# Nanobody replacements against a rhodanese-like domain protein

The target was a rhodanese-like domain-containing protein from Cyanobacteriota.

Target sequence: MQSTSKPCCVNISPKEFLNLPNRPILIDVRMEIEYKTFRAPNARLVGMTDVLLGLRSKESRKNRWPQWLQDLTKKRDTPVAIICLAGQRSYLVGEQLAKAGFKEVYNIQGGMMEWCRLGLDVEKGEADAINAVVAAA

Starting nanobody (VHH), numbered sequentially along the chain: EVQLVESGGGLVQTGGSLRLSCTASGSITSFDLMGWYRQVPGTQYELVAGITSGGETYYEDSVKGRFTISRDNAKNTLYLQMNSLKPEDTGMYYCAGFQLAILRLSWGQGTQVTVSS

Folding the sequences together gives this model.
Amino acid sequence: MQSTSKPCCVNISPKEFLNLPNRPILIDVRMEIEYKTFRAPNARLVGMTDVLLGLRSKESRKNRWPQWLQDLTKKRDTPVAIICLAGQRSYLVGEQLAKAGFKEVYNIQGGMMEWCRLGLDVEKGEADAINAVVAAA
Amino acid sequence: EVQLVESGGGLVQTGGSLRLSCTASGSITSFDLMGWYRQVPGTQYELVAGITSGGETYYEDSVKGRFTISRDNAKNTLYLQMNSLKPEDTGMYYCAGFQLAILRLSWGQGTQVTVSS
Repeated sequence: MQSTSKPCCVNISPKEFLNLPNRPILIDVRMEIEYKTFRAPNARLVGMTDVLLGLRSKESRKNRWPQWLQDLTKKRDTPVAIICLAGQRSYLVGEQLAKAGFKEVYNIQGGMMEWCRLGLDVEKGEADAINAVVAAA
Repeated sequence: EVQLVESGGGLVQTGGSLRLSCTASGSITSFDLMGWYRQVPGTQYELVAGITSGGETYYEDSVKGRFTISRDNAKNTLYLQMNSLKPEDTGMYYCAGFQLAILRLSWGQGTQVTVSS
């Protein structure tokens, strides 16, 4: 099933991302203060450390990943795209997700720096309820 | 276009202190977020400390209690006071600022901080 697939994270521009027919879920791996100040529309905050540690073990995943991201471990053909400030952290995260079996992974080349340079829309404000912390017992 | 120029880097022994300055060519009150990024050896930029226009601050866990970010609006200058420096703090430090009104991210050229053991 997966033996013929080669794990890879594909670099795409912000404009290429916006033109994808099945637009991926966009994961912003920056810090919350950056995300709240300016972010790509519909981006969901999951910081880089949280993503990476959740790939290390099921226990860390339960504690660090929002439920919607945990659910994607059962549907790893769902396209995802990763964005950070300059494209470096998000590429690292994307490569690790691809190695973990996510089939369609994109990195937003140039990150929010390129997004803003192109004059593309941004949002601001508190993270939405999708990223709400689930209390651990 | 506001330009940012960092200064104050240098060589310091473990336990020492440095104060970084970031002088803007225009008013820093126009920035919704300003901060100091550190380039980790390899490929990554990480936010070390940040301050919003409303005065909310952020510090990376590894620098909390040792570093202090501040602004002087009259001098159009952002500061990073770095105390109790460790070799792990070695890196290139960049001042950055985001102006939401014009969708502009400004980034300086960097100042080198080297902490010797």

All structures and effects on binding were computed, and none was measured.

## L33->N

Replacing L33 with N in CDR1 decreased predicted affinity, so the starting design remained the incumbent. The leucine had packed against target I33, E34 and T37, whereas the mutant could not be placed reliably. A polar amide was probably a poor substitute for that nonpolar contact.

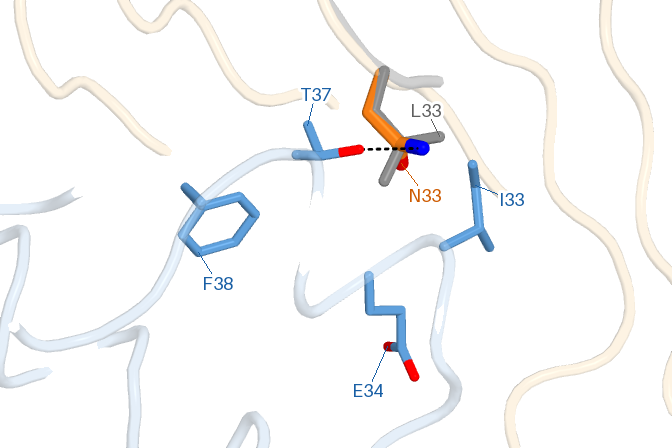
L33->N beside target I33, E34, T37 and F38, with the old side chain in gray, the new one in orange and target residues in blue. Throughout, dashed lines are the polar contacts of just the one model drawn; the description keeps to bonds found in a majority of the models.

## F98->T

Predicted binding was weaker with F98->T in CDR3. The phenyl ring had rested on target F38 and C116, and no dependable binding mode emerged without it. Threonine was likely too small and polar to cover this hydrophobic patch.

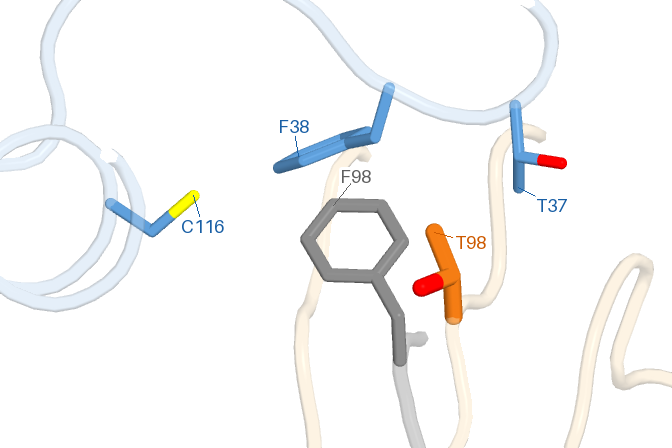
F98->T with target T37, F38 and C116.

## L33->E

The CDR1 replacement L33->E lowered predicted affinity, and the mutant's position on the target was uncertain. Glutamate would have put a negative charge where leucine had touched target I33 and the acidic E34, plausibly adding repulsion to the loss of packing.

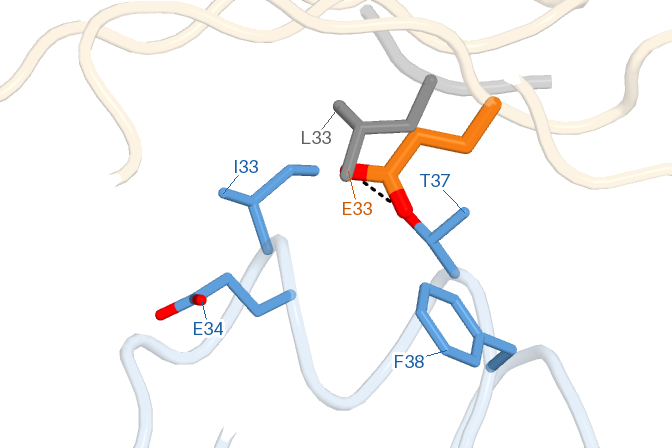
L33->E with target I33, E34, T37 and F38.

## L33->T

With L33->T, predicted binding was weaker and the complex was poorly defined. Threonine is uncharged, but it is shorter and more polar than leucine, and may have failed to fill the space against target I33, E34 and T37.

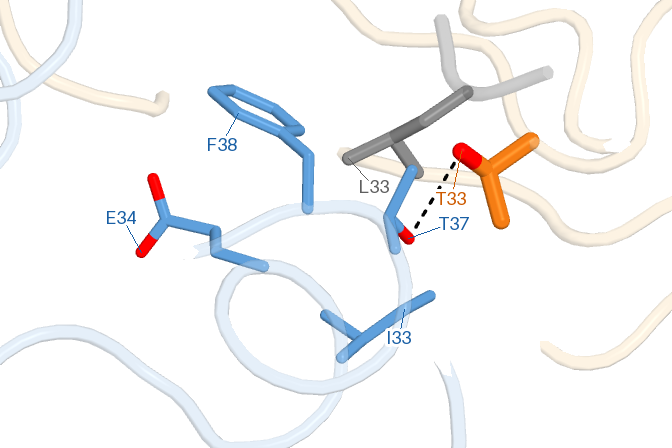
L33->T beside target I33, E34, T37 and F38.

## Y58->F, F98->R and L105->T

Predicted affinity fell sharply for Y58->F in CDR2 combined with F98->R and L105->T in CDR3. The original residues had packed on the target at three places: Y58 on M31 and I33, F98 on F38 and C116, and L105 on L85 and M113. The mutant had no trustworthy placement. Making two hydrophobic CDR3 contacts polar was a plausible cause, although the replacements were not separated.

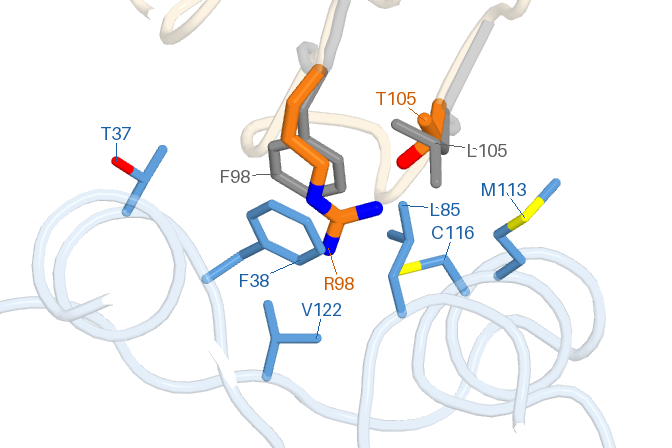
F98->R and L105->T laid onto the incumbent's pose, near target F38, L85, M113 and C116.

## D32->Y, Y58->I and F98->Y

Together, D32->Y, Y58->I and F98->Y, one in each CDR, weakened predicted binding. Binder D32 had only grazed target T37, while Y58 had covered target M31 and I33, and F98 had covered F38 and C116. The new complex was too uncertain to show which change mattered.

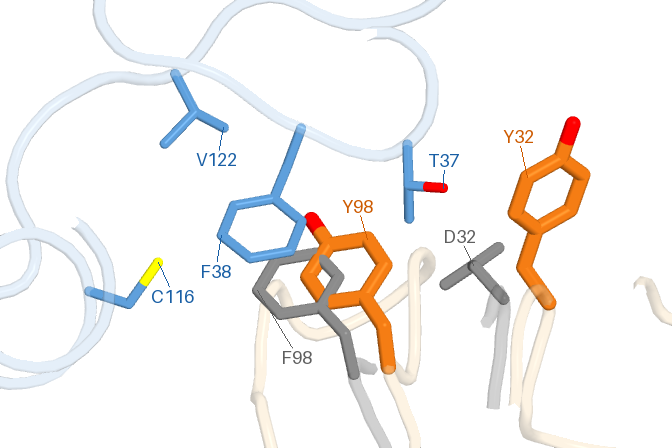
F98->Y and D32->Y with target T37, F38, C116 and V122.

## L100->R

L100->R in CDR3 greatly increased predicted affinity, and this mutant became the incumbent. Leucine had simply packed against target K124. Arginine kept that contact and added hydrogen bonds to the backbone of target T37 and E123. Its long side chain, tipped with hydrogen-bond donors, could reach carbonyl groups that leucine could not use. These bonds apparently outweighed both the nearby positive charge of K124 and a lost contact between binder L103 and target G119.

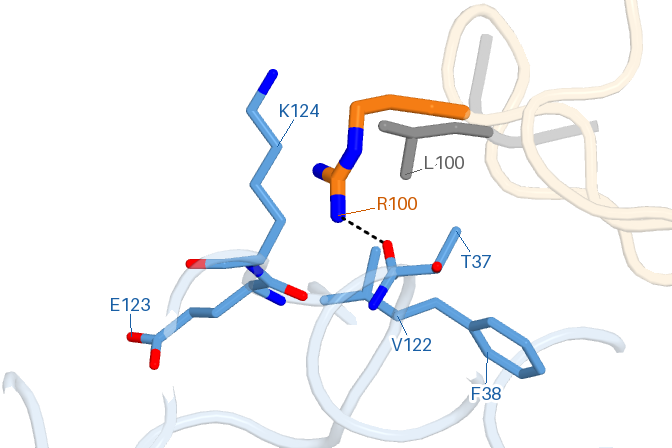
L100->R among target T37, F38, V122, E123 and K124.

## D32->S, F98->L and L103->I

Predicted binding was much weaker with D32->S in CDR1 plus F98->L and L103->I in CDR3. Like the aspartate, S32 hardly engaged target T37. L98 kept target F38 but exchanged C116 for T37, and I103 added target C116 and K124 to the existing V122 contact. Elsewhere, binder E56 lost its salt bridge to target K36. The missing ring or salt bridge may have mattered more than the extra packing.

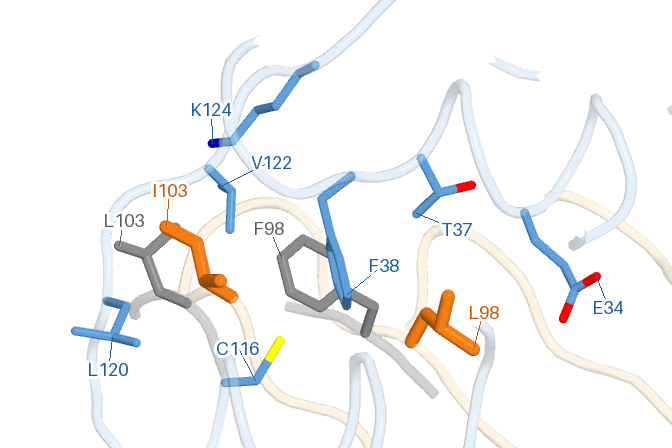
F98->L and L103->I with target T37, F38, C116, V122 and K124.

## L33->R

A large decrease in predicted affinity followed L33->R in CDR1. Leucine's packing on target I33, E34 and T37 gave way to an unresolved binding mode. Although arginine could in principle pair with E34, its length and charge seemed ill suited to a site that had accommodated a compact hydrophobic group.

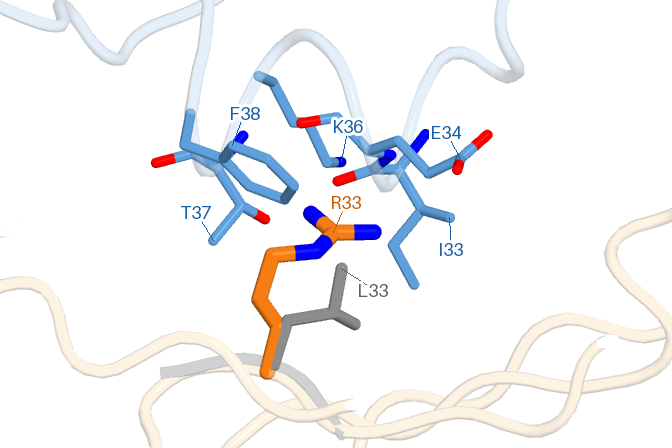
L33->R laid onto the incumbent's pose, beside target I33, E34, K36, T37 and F38.

## Y58->Q

Y58->Q in CDR2 strengthened predicted binding and was carried forward with R100. Glutamine preserved tyrosine's packing on target M31 and I33 and added a hydrogen bond to the I33 backbone. Framework residue E46 also came into contact with target R89. An aromatic ring thus appeared unnecessary here, since a flexible amide could both pack and bond.

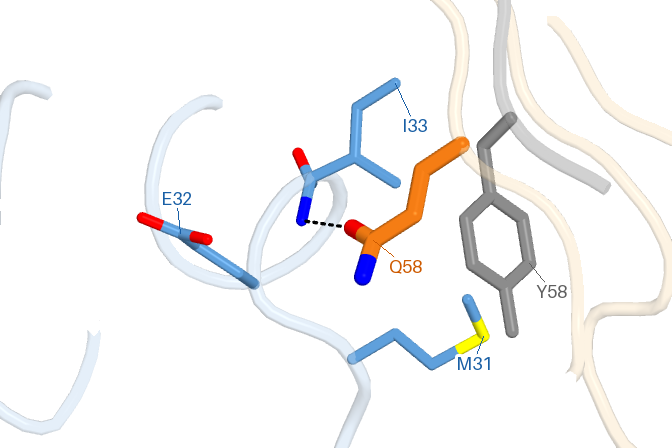
Y58->Q with target M31, E32 and I33.

## T57->I

Predicted affinity was essentially unchanged by T57->I in CDR2, and the incumbent was retained. Both side chains only brushed target I33, so the added hydrophobicity probably had little to act on. Binder E46 lost its contact with target R89 at no evident cost.

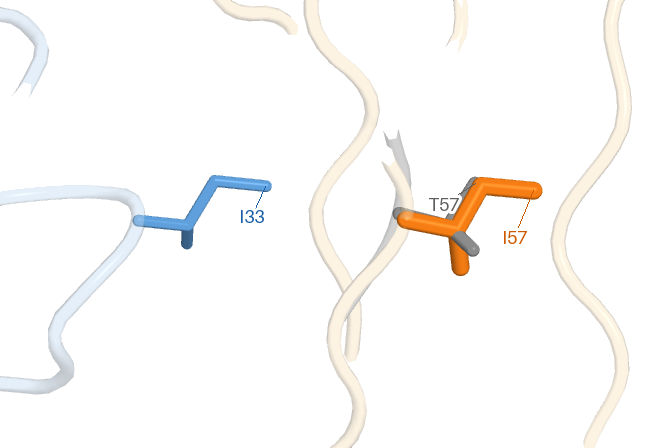
T57->I near target I33.

## L33->Y, I51->T and F98->E

Combining L33->Y, I51->T and F98->E, one per CDR, made predicted binding far weaker. In the incumbent, L33 packed on target I33, E34, T37 and F38, F98 lay on target F38 and C116, and I51 was marginal. The mutant could not be positioned with confidence. Crowding at binder position 33 and a charge against the hydrophobic patch were both possible causes.

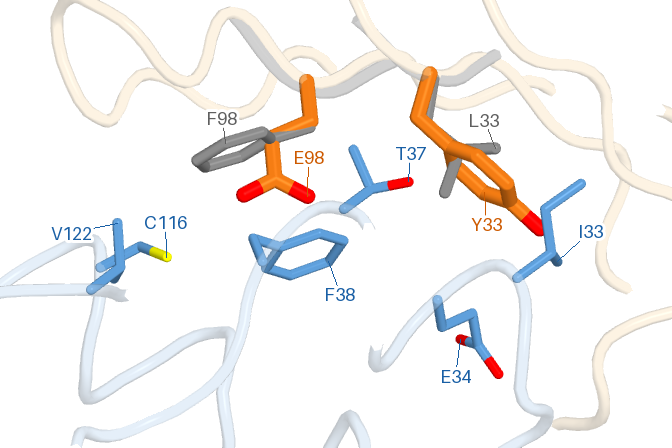
L33->Y and F98->E laid onto the incumbent's pose, with target I33, E34, T37, F38 and C116.

## L33->V, I51->L and T52->L

Predicted affinity decreased with L33->V in CDR1 and I51->L and T52->L in CDR2. Valine still reached target T37 and F38 but no longer I33 or E34. L51 remained peripheral, and L52 packed on target I33 as threonine had. Binder Y45, F98 and L105 gained contacts with target A86, V122 and C116, respectively, while L103 lost V122. The valine's shorter reach suggested that size mattered as well as hydrophobicity, though it was not tested alone.

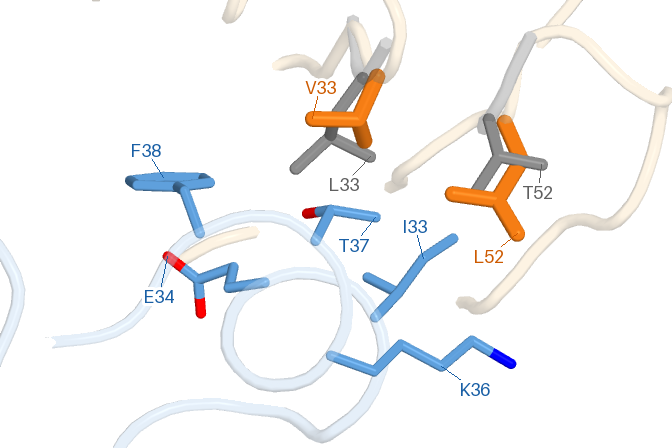
L33->V and T52->L with target I33, E34, K36, T37 and F38.

## Y59->T, L103->K and L105->F

Y59->T in CDR2 with L103->K and L105->F in CDR3 increased predicted affinity, and all three entered the incumbent. Position 59 stayed at the fringe of target M31. L103 had packed on target V122, whereas lysine lay along C116 and G119 and hydrogen-bonded to the backbone of G119 and L120. In the preceding incumbent, L105 had touched only target M113, but phenylalanine spanned F38, L85, M113 and C116.

Elsewhere, binder E60 gained target M31, and R100 had a backbone hydrogen bond to target T37 in place of one to V122. Binder L33 and Y37 lost packing on target F38 and E34, respectively. Fuller hydrophobic coverage and the lysine's bonds could each have contributed to the gain.

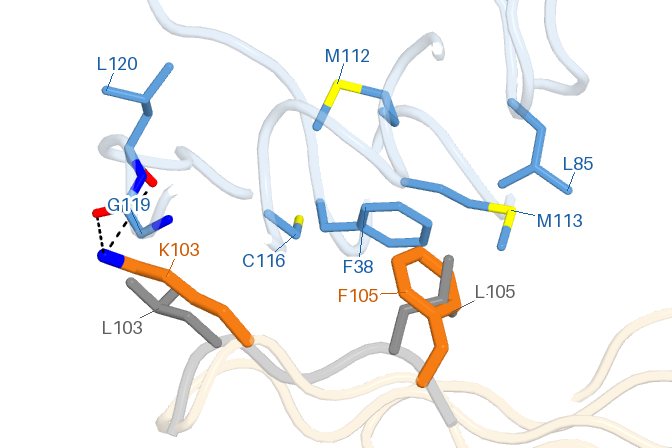
L103->K and L105->F with target F38, L85, M113, C116, G119 and L120.

## Q58->M, K103->V and F105->A

Predicted binding was far weaker for Q58->M in CDR2 with K103->V and F105->A in CDR3. Methionine kept the packing on target M31 and I33 but lacked the backbone hydrogen bond. Valine touched target C116 and V122 without lysine's bonds to G119 and L120, and alanine held none of the phenyl ring's contacts. Binder E60 also left target M31. Framework gains at target E34 and R89 evidently did not compensate for these combined losses.

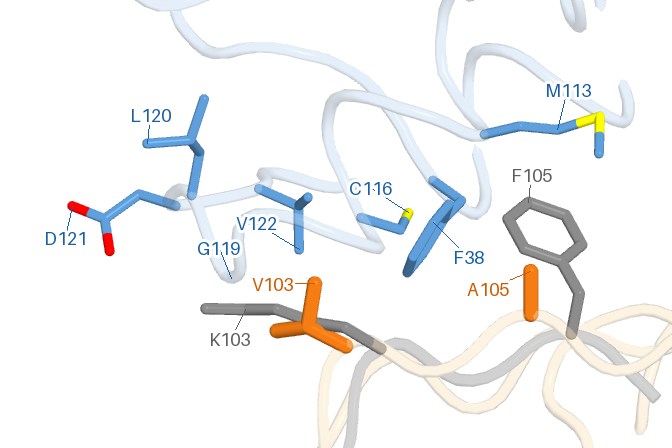
K103->V and F105->A with target F38, M113, C116, G119, L120 and V122.

## D32->L, R100->H and F105->S

D32->L in CDR1 with R100->H and F105->S in CDR3 caused a steep drop in predicted affinity. Position 32 still only skimmed target T37. Histidine lost arginine's bond to the target T37 backbone and its packing on V122 and K124, while serine made no lasting contact with the patch beneath F105. Binder F98 also lost target C116, and K103 lost G119, suggesting that the shorter side chains had loosened the loop's hold more widely.

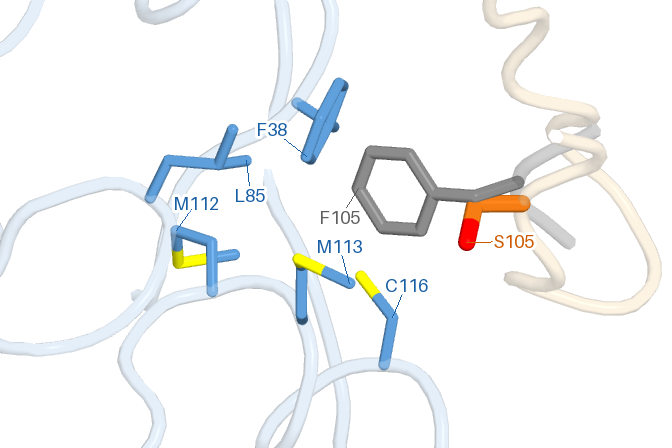
F105->S with target F38, L85, M112, M113 and C116.

## G50->D

On its own, G50->D in CDR2 greatly weakened predicted binding and left the binding mode uncertain. Glycine had made minimal contact with target I33, which did little to explain so large an effect. There may have been no room for a side chain, or the new carboxylate may have been repelled by nearby target E34.

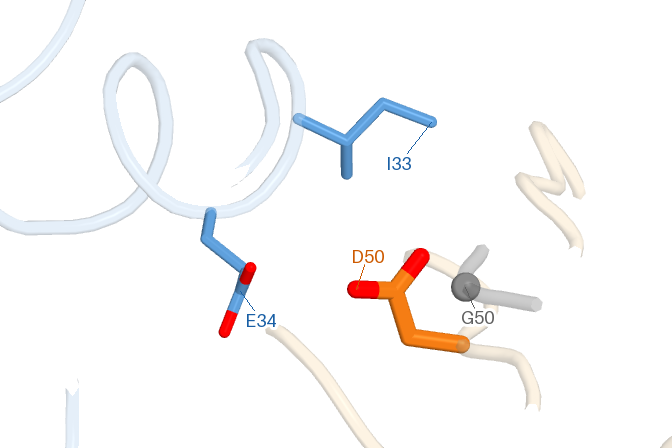
G50->D near target I33 and E34.

## F98->Y, R100->L and F105->Y

Predicted affinity decreased with the CDR3 replacements F98->Y, R100->L and F105->Y. Y98 retained target F38 and C116, and Y105 kept F38, L85 and M113 but lost C116, as did binder K103. L100 touched only target K124, without arginine's V122 packing or T37 backbone bond. Binder Q44 and Y45 gained contacts with target R89. Reversing the earlier beneficial L100->R probably contributed to the decrease, while the effects of the two tyrosines remained unresolved.

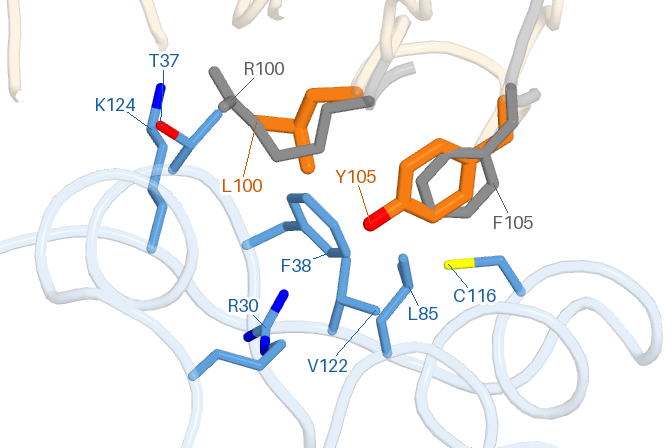
F105->Y and R100->L with target T37, F38, L85, C116, V122 and K124.

## The resulting design

The best design carried Y58->Q, Y59->T, L100->R, L103->K and L105->F. Its predicted binding was far stronger than that of the starting nanobody, and its interface was modelled with confidence.

Final sequence: EVQLVESGGGLVQTGGSLRLSCTASGSITSFDLMGWYRQVPGTQYELVAGITSGGETQTEDSVKGRFTISRDNAKNTLYLQMNSLKPEDTGMYYCAGFQRAIKRFSWGQGTQVTVSS

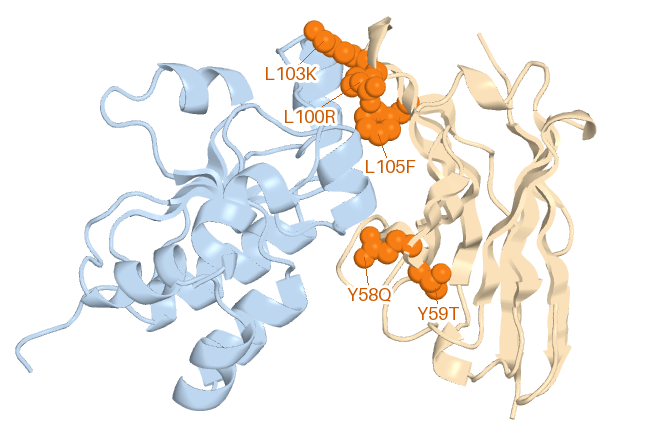
The whole final complex, with the target in pale blue, the binder in pale orange and the side chains that differ from the start as orange spheres.

## What the predictions favored

The predictions favored hydrophobic cover at two places. Binder position 33 did best with leucine against target I33, E34 and T37. Positions 98 and 105 did best with phenylalanines, which together covered target F38, L85, M113 and C116, although F105 was only tested alongside other replacements.

Around these contacts, the predictions favored long polar side chains that could pack while hydrogen-bonding to the target backbone: Q58 at target I33, R100 at T37, and K103 at G119 and L120. The benefits of Q58 and R100 were each seen in isolation, whereas that of K103 was inferred from a combined mutant. Supporting contacts included the hydrogen bond from binder Y37 to target E34, the salt bridge from E56 to target K36, and W107 packing on target L85 and M113.

The changes to avoid, by these predictions, were polar or charged residues at binder position 33, loss of the ring at 98 or 105, shorter side chains at 100, and aspartate in place of G50. Added hydrophobicity at peripheral position 57 brought no predicted gain.